The starting design was a helical minibinder of 75 residues, set against a putative GNAT family acetyltransferase from Kribbella shirazensis.

Target sequence: MNDQISYVHAPGKHRYEIRDGETVAGFTQYRLPDDEHVDFVHTEVDEAYNGRGLASGVVGFALADVRAAGKRIIPHCPYVAAWIKRHPGEYDDITDWPRPRG

Starting binder sequence: DEIREELLAVMEEAEAEFIAANGEGEDDEDYIMDEYGYIYQRGYNFIYRLAYERGYDFEDLYYILYEIANYFFSQ

Folding the sequences together gives this model.
């Protein structure tokens, strides 16, 4: 049986999903604080799918979709923050970095 | 900050476990991002458990995770 990895936006669940066929193998979750921002808050990949670059893939897919929608990124999720820093020049122009609490 | 020290220790252990299982990667971006994901998820799971079991405010713990993860990922 072939692996059928795809990245799918699930707007009703406020997340971008990693799908292996019908199985959700992981996701990056967001909130919508206003009409202009997508605020990424958590990223995870099921342990069985580790080591395949899927977290990076779904984040890249999600950020491209945010740009295509004309919105801005808030990387509260430390994984998404690191992703953006590791891909300089790609999304810096639409990233609004969160302020530290306290 | 006992919580901050404990979270750092959990994430250092996760880094060591990843390297033991997968070897040290070269400057392979896919390897680096896989390692970051593993470390982050271990830290997240720890603070989730801590909030649930000990009654800490998850948002406060998440802020600590954010700071420590940023330290790890700037290495």
């Amino acid at each position: 049986m072939n692996d059928q990895i795809s990245y799918v936006h699930a707007p009703g669940k406020h997340r971008y999903e990693i799908r292996d066929g019908e199985t959700v193998a992981g996701f990056t979750q967001y909130r919508l604080p206003d009409d202009e921002h997508v605020d990424f808050v958590h990223t995870e990949v099921d342990e069985a799918y580790n080591g395949r670059g899927l977290a990076s893939g779904v984040v890249g897919f999600a950020l491209a979709d945010v740009r295509a929608a004309g919105k801005r990124i808030i990387p509260h999720c430390p994984y998404v923050a690191a992703w953006i820093k590791r891909h300089p020049g790609e999304y810096d122009d639409i990233t609004d970095w969160p302020r530290p609490r306290g | 900050d006992e919580i901050r020290e404990e979270l750092l220790a959990v994430m250092e252990e996760a880094e060591a476990e990843f390297i033991a299982a997968n070897g040290e990667g070269e400057d392979d971006e896919d390897y680096i991002m896989d390692e970051y994901g593993y470390i982050y998820q271990r830290g997240y799971n720890f603070i989730y458990r801590l909030a649930y079991e000990r009654g800490y405010d998850f948002e406060d713990l998440y802020y600590i995770l954010y700071e420590i993860a940023n330290y790890f990922f700037s290495q």

All structures and effects on binding described here came from computer prediction rather than laboratory measurement.

The binder sat on its second and third helices. From helix 2, Met33 and Tyr36 leaned on the target helix bearing Tyr79 and Arg86, while Tyr40, Gln41 and Tyr44 met the target strand from His42 to Val45. Helix 3 laid Tyr66, Ala69 and Phe73 around target Pro78 and Ala82, and its Tyr63 reached the target's C-terminal loop. Each mutant was built from and compared with the reference, the best design up to that point.

## Mutant 1: Ile32 to Val

Binder Ile32, in helix 2, rested against target Arg86. Shortening it to Val was predicted to be affinity-neutral, and the reference stood. Valine still reached the arginine, so the extra carbon of isoleucine probably added little.

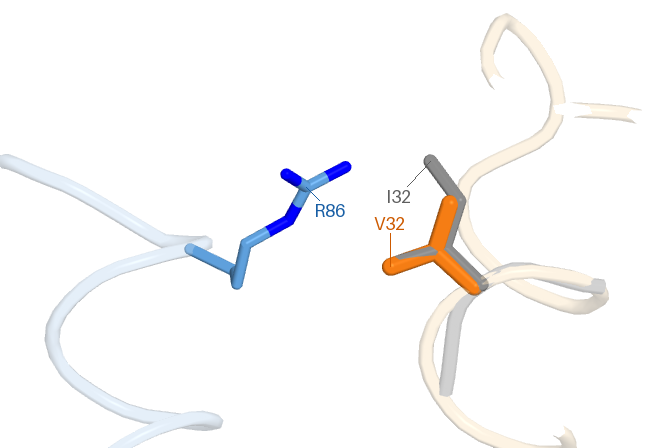
Ile32 to Val beside target Arg86, with the old side chain gray, the new one orange and target residues blue. Only one of the repeated predictions is pictured each time, with dashes for its possible hydrogen bonds; the discussion ignores those that don't recur across predictions.

## Mutant 2: Glu29 to Asp

Binder Glu29, also in helix 2, formed a salt bridge with target Arg86 and lay against target His87. With Asp here, predicted affinity roughly matched the reference, which was retained. The shorter acid kept the bridge but lost the histidine, suggesting that the latter contact mattered little.

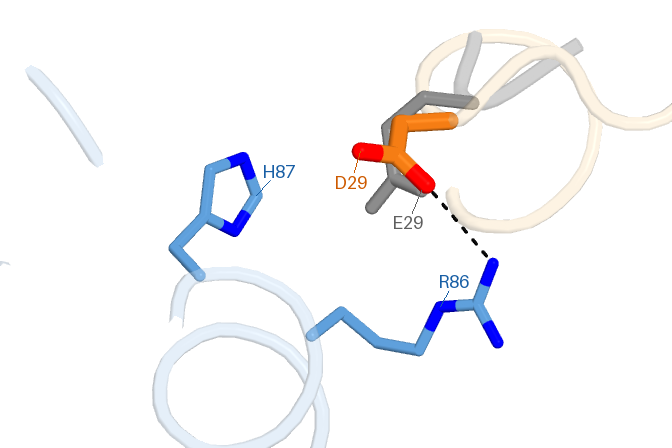
Glu29 to Asp, with target Arg86 and His87.

## Mutant 3: Tyr36 to Trp, Tyr63 to Leu

Binder Tyr36 covered target Tyr79, Ala82 and Arg86, while binder Tyr63 lay along target Arg101 and hydrogen-bonded to its backbone. The complex was predicted to bind less tightly than the reference, and both mutations were dropped.

Trp36 kept the same partners. Leu63 still touched Arg101, without the hydrogen bond, and binder Asp34 gained a bond to the backbone of target Arg52. Either a poorer fit of the larger ring at 36 or the missing ring at 63 could have been responsible.

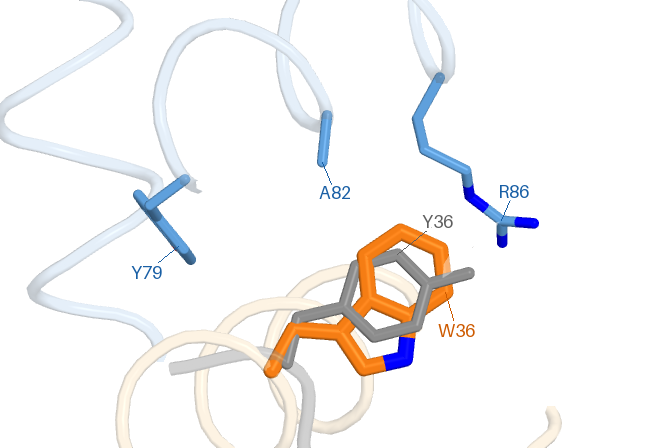
Tyr36 to Trp, with target Tyr79, Ala82 and Arg86.

## Mutant 4: Asp60 to Glu, Tyr63 to Glu

Both sites lay in binder helix 3. Asp60 had no stable partner on the target, whereas Tyr63 held target Arg101. The result was a large predicted loss of affinity, and the mutant was discarded.

The complex could not be placed with confidence, so no new contacts could be read. Trading a ring for a charge at 63 was the more drastic change, but its effect was not isolated.

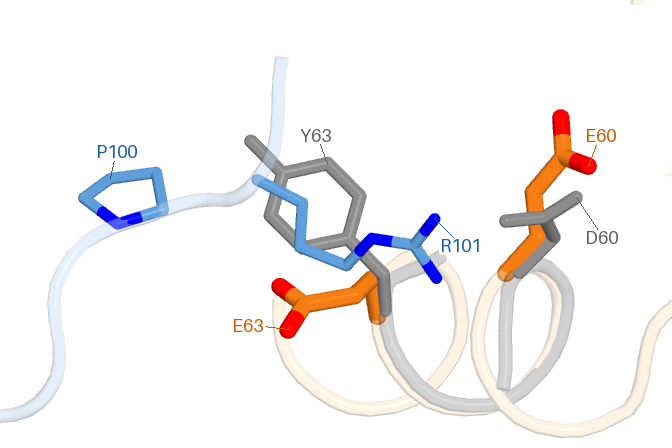
Tyr63 to Glu and Asp60 to Glu, laid onto the earlier design's pose, with target Pro100 and Arg101.

## Mutant 5: Gly37 to Phe

Binder Gly37, in helix 2, only grazed target Tyr79. The Phe mutation was predicted to enhance affinity, and this mutant became the reference.

The ring nestled against target Thr43, Glu44, Val45, Ala55 and Tyr79, although binder Gln41 no longer leaned on Glu44. Glycine had apparently left a hollow between the target's strand and helices, and phenylalanine filled it with nonpolar surface. Replacing glycine may also have steadied the binder helix.

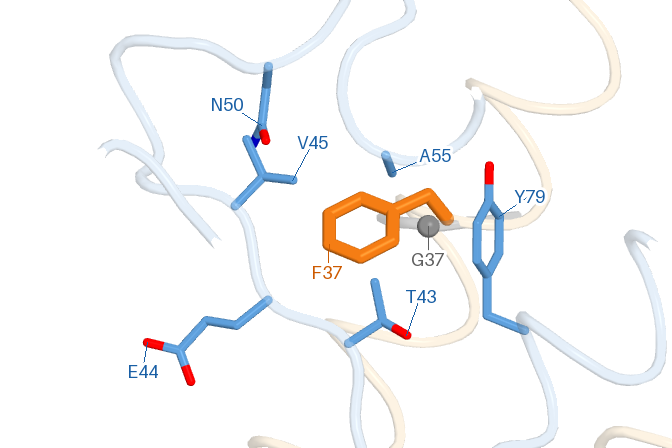
Gly37 to Phe, with target Thr43, Glu44, Val45, Asn50, Ala55 and Tyr79.

## Mutant 6: Tyr36 to Asp

The ring of binder Tyr36 spanned target Tyr79, Ala82 and Arg86. With Asp in its place, predicted affinity fell below the reference, so Tyr stayed.

Asp36 touched Tyr79 and formed a salt bridge with Arg86, but it lost Ala82, and binder Glu29 lost its own bridge to that arginine. The mutant seemed to have swapped one ion pair for another while giving up the ring's broad surface.

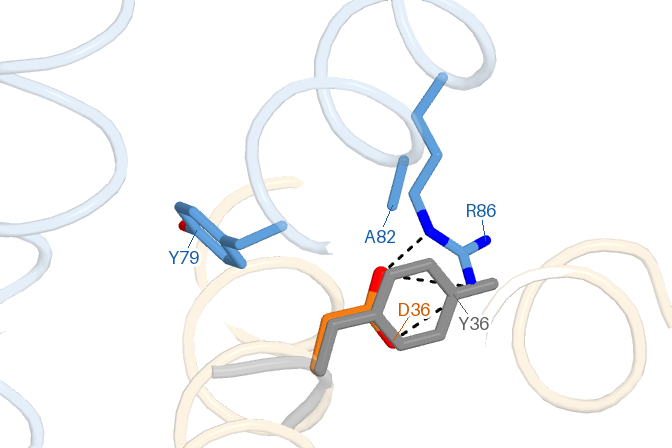
Tyr36 to Asp, with target Tyr79, Ala82 and Arg86.

## Mutant 7: Tyr36 to Asp, Tyr38 to Gln, Asn45 to Arg

The same mutation at 36 was joined by two others in binder helix 2, where neither Tyr38 nor Asn45 had a lasting target contact. This complex was expected to bind less tightly than the reference and was set aside.

Asp36 again took over the bridge to target Arg86, and binder Glu29 hydrogen-bonded to target His87 instead. Gln38 found no partner, and Arg45 merely brushed target Glu47. Asp36 was the likely cause, having lowered predicted affinity alone.

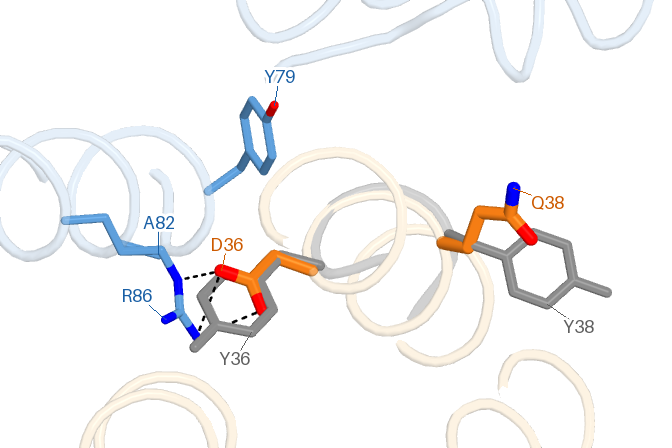
Tyr36 to Asp and Tyr38 to Gln, with target Tyr79, Ala82 and Arg86.

## Mutant 8: Ser74 to Asp

Binder Ser74, at the end of helix 3, had no regular contact with the target. Mutating it to Asp left predicted affinity about level, and the reference was unchanged.

Asp74 formed a salt bridge with target Lys85, and binder Tyr40 picked up target Cys77. An ion pair at an interface edge competes with water, which may explain the lack of a clear benefit.

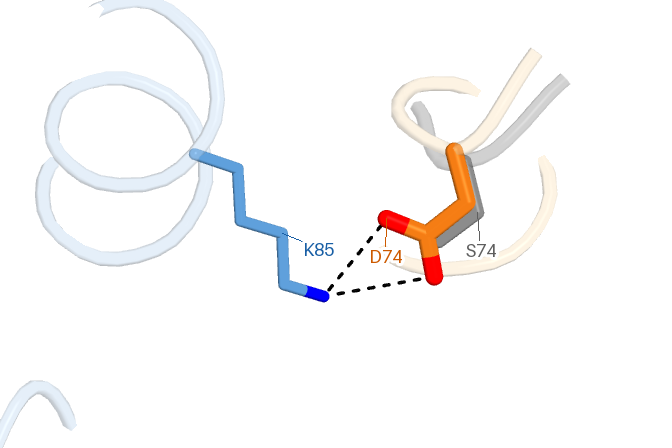
Ser74 to Asp, with target Lys85.

## Mutant 9: Tyr40 to Gly, Glu59 to Ala

Binder Tyr40 hydrogen-bonded to target His42 and pressed against it and target Pro78 and Tyr79. Binder Glu59, in helix 3, scarcely reached target Arg101. The pair was predicted to reduce affinity and was not kept.

Neither new residue held the target. Losing the central tyrosine, and putting flexible glycine into a helix, was the more plausible cause, though it was not tested alone.

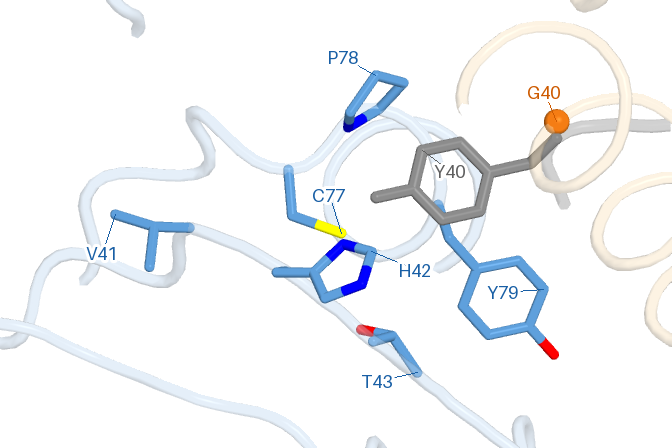
Tyr40 to Gly, with target Val41, His42, Thr43, Cys77, Pro78 and Tyr79.

## Mutant 10: Tyr38 to Gln

Binder Tyr38, which had no steady partner on the target, was now mutated alone. Computed affinity was comparable to the reference, which stayed in place. Gln38 only skimmed target Asn50, as suited a peripheral position with little apparent role.

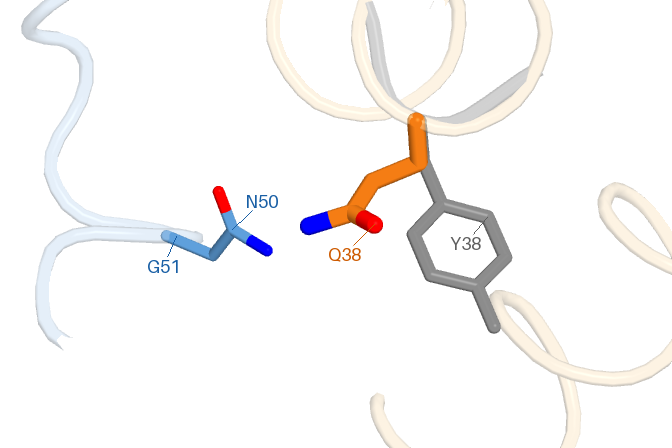
Tyr38 to Gln, with target Asn50 and Gly51.

## Mutant 11: Met11 to Leu, Asn70 to Val, Ser74 to Asp

Binder Met11, in helix 1, and Ser74 made no persistent target contact, while Asn70, in helix 3, lightly touched target Pro78, Ala81 and Lys85. The complex was predicted to bind far more tightly, and all three mutations entered the reference.

Leu11 stayed off the target, Val70 kept the same light contacts, and Asp74 bridged to Lys85. Binder Tyr40 again gained target Cys77. These contacts did not explain so large a gain. Since Asp74 alone had been neutral, Leu11, Val70 or the combination presumably mattered, perhaps through better packing within the binder or a less polar surface near Pro78.

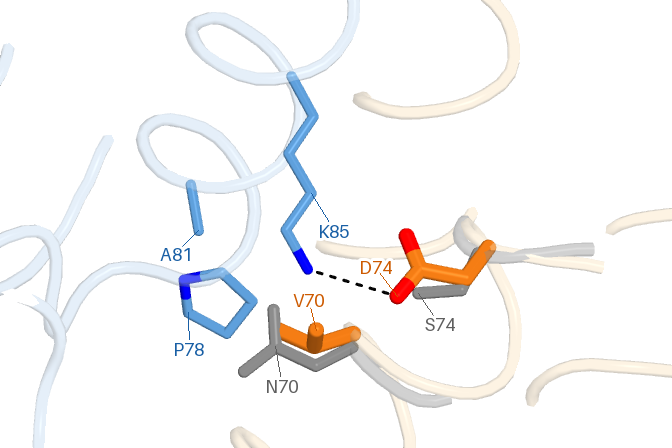
Asn70 to Val and Ser74 to Asp, with target Pro78, Ala81 and Lys85.

## Mutant 12: Met33 to Leu, Ala69 to Glu

Binder Met33 sat among target Ser56, Tyr79, Trp83 and Arg86, with a backbone hydrogen bond to Tyr79. Binder Ala69 rested on target Pro78. The outcome was a predicted affinity loss, and neither mutation was carried forward.

Leu33 kept the hydrogen bond but no longer packed against Tyr79. Glu69 remained on Pro78, and binder Tyr40 gained target Thr43. Branched leucine may have fitted less well than flexible methionine, or a charge may have been unwelcome against the proline.

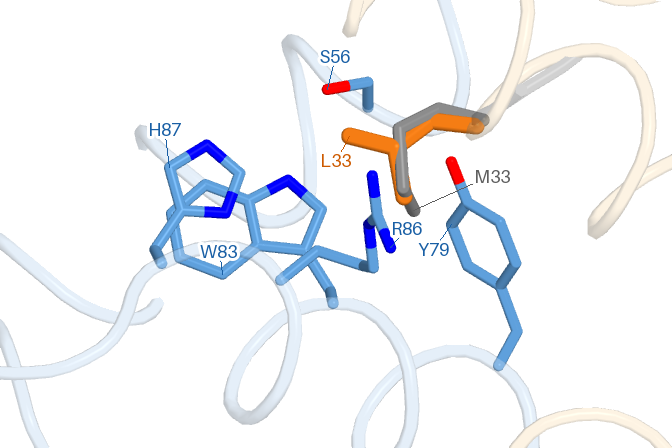
Met33 to Leu, with target Ser56, Tyr79, Trp83, Arg86 and His87.

## Mutant 13: Tyr62 to Arg, Tyr63 to Phe

Binder Tyr62, in helix 3, hydrogen-bonded to the backbone of target Val41 and His76, and Tyr63 to that of target Arg101. Together the mutations were predicted to enhance affinity, giving a new reference.

Those hydrogen bonds disappeared. Arg62 lay against Val41, close to the like charge of target Arg31, while Phe63 covered target Pro100 as well as Arg101. Wider nonpolar contact at 63 might have outweighed the lost bonds and possible repulsion, but neither mutation could be credited alone.

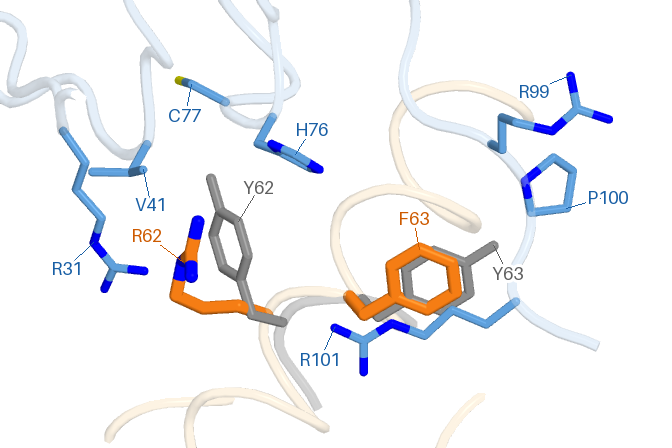
Tyr62 to Arg and Tyr63 to Phe, with target Arg31, Val41, His76, Cys77, Arg99, Pro100 and Arg101.

## Mutant 14: Glu29 to Leu, Tyr38 to Gln, Asn45 to Arg

Binder Glu29 lay against target Arg86 in a salt bridge, while Tyr38 and Asn45 had no settled partners. Predicted affinity stayed close to the reference, and the mutations were not adopted.

Leu29 rested on target His87, Gln38 grazed target Asn50, and Arg45 held nothing. Binder Tyr36 gained a hydrogen bond to Arg86, while binder Met33 lost target Ser56 and binder Asp34 lost target Gly51 and Gly53. The bridge from position 29 thus appeared dispensable, possibly because Tyr36 compensated.

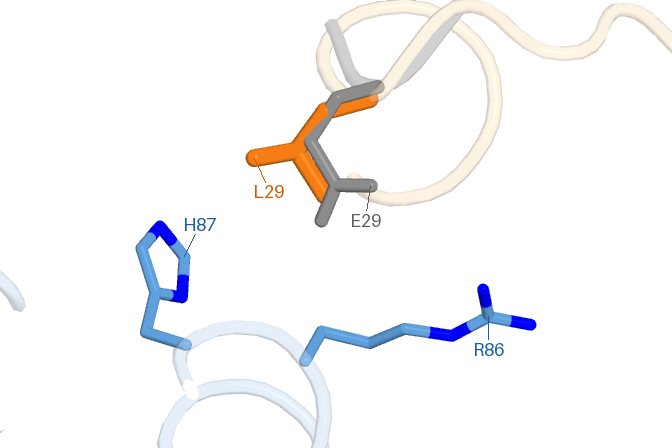
Glu29 to Leu, with target Arg86 and His87.

## Mutant 15: Leu7 to Ile, Tyr36 to Asp, Tyr38 to Gln

Binder Leu7, in helix 1, and Tyr38 had no firm target contact, while Tyr36 still covered target Tyr79, Ala82 and Arg86. The complex was modelled as binding less tightly, so the reference remained.

Ile7 stayed clear of the target, and Gln38 brushed target Asn50. Asp36 bridged to Arg86 as binder Glu29 left it for target His87. Binder Phe73 gained a backbone hydrogen bond to Arg86, and binder Asp34 lost target Gly51. As before, the missing ring at 36 was the likeliest explanation.

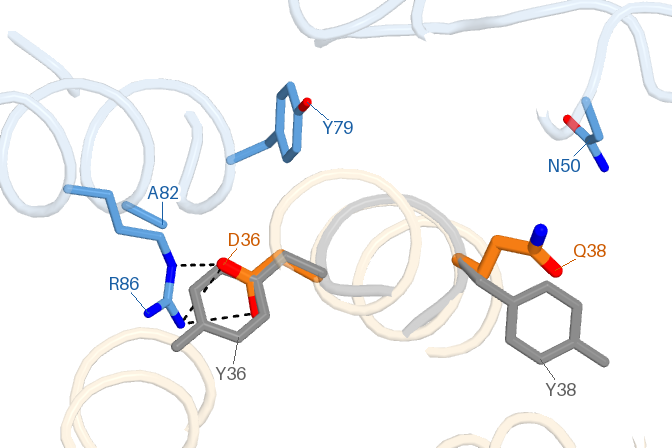
Tyr36 to Asp and Tyr38 to Gln, with target Asn50, Tyr79, Ala82 and Arg86.

## Mutant 16: Tyr44 to Ile, Glu59 to Asp, Phe63 to Leu

Binder Tyr44 leaned on target His42, Glu59 now formed a salt bridge with target Arg31, and Phe63 covered target Pro100 and Arg101. Predicted affinity dropped, and the mutant was rejected.

Ile44 kept His42, but Asp59 hardly reached Arg31 and Leu63 lost Pro100. The smaller side chains probably fell short of their partners, though their individual shares were unknown.

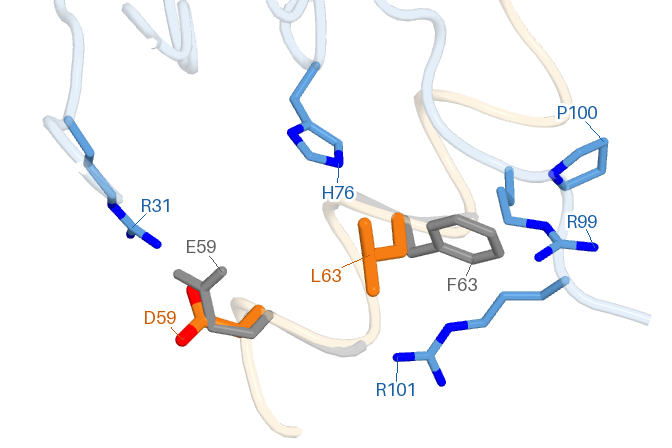
Phe63 to Leu and Glu59 to Asp, with target Arg31, His76, Arg99, Pro100 and Arg101.

## The final design

Mutant 13 was the best overall, with a confidently modelled interface and far higher predicted affinity than the start. It carried Met11 to Leu, Gly37 to Phe, Tyr62 to Arg, Tyr63 to Phe, Asn70 to Val and Ser74 to Asp.

Final binder sequence: DEIREELLAVLEEAEAEFIAANGEGEDDEDYIMDEYFYIYQRGYNFIYRLAYERGYDFEDLRFILYEIAVYFFDQ

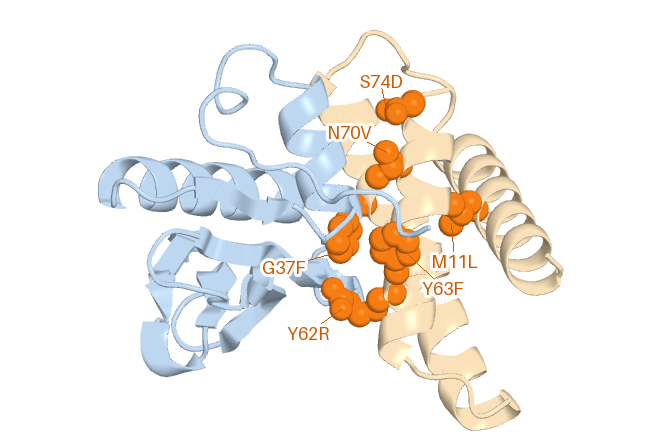
The whole final complex, with the target pale blue, the binder pale orange and side chains that differ from the start as orange spheres.

## What the target wanted

The predictions favored aromatic and nonpolar side chains across the interface. The clearest cases were binder Phe37, between target Val45, Ala55 and Tyr79, and binder Tyr36, over target Tyr79, Ala82 and Arg86. Combined mutations also supported Met33 beside target Trp83, Tyr40 against target His42, a ring at 63 on target Pro100 and Arg101, and nonpolar Ala69 and Val70 by target Pro78. Leu11 and Arg62 were favored only within their groups, and binder Tyr66 and Phe73 contacted the target but were never varied.

Binder positions 29, 32 and 38 tolerated the changes tried, and a salt bridge from 74 to target Lys85 did little alone. The predictions argued against Asp at 36 and, less directly, against glycine at 40, Leu or Glu at 63, and a charge at 69. Above all, they favored filling open space and keeping well-seated rings over trading those rings for ion pairs.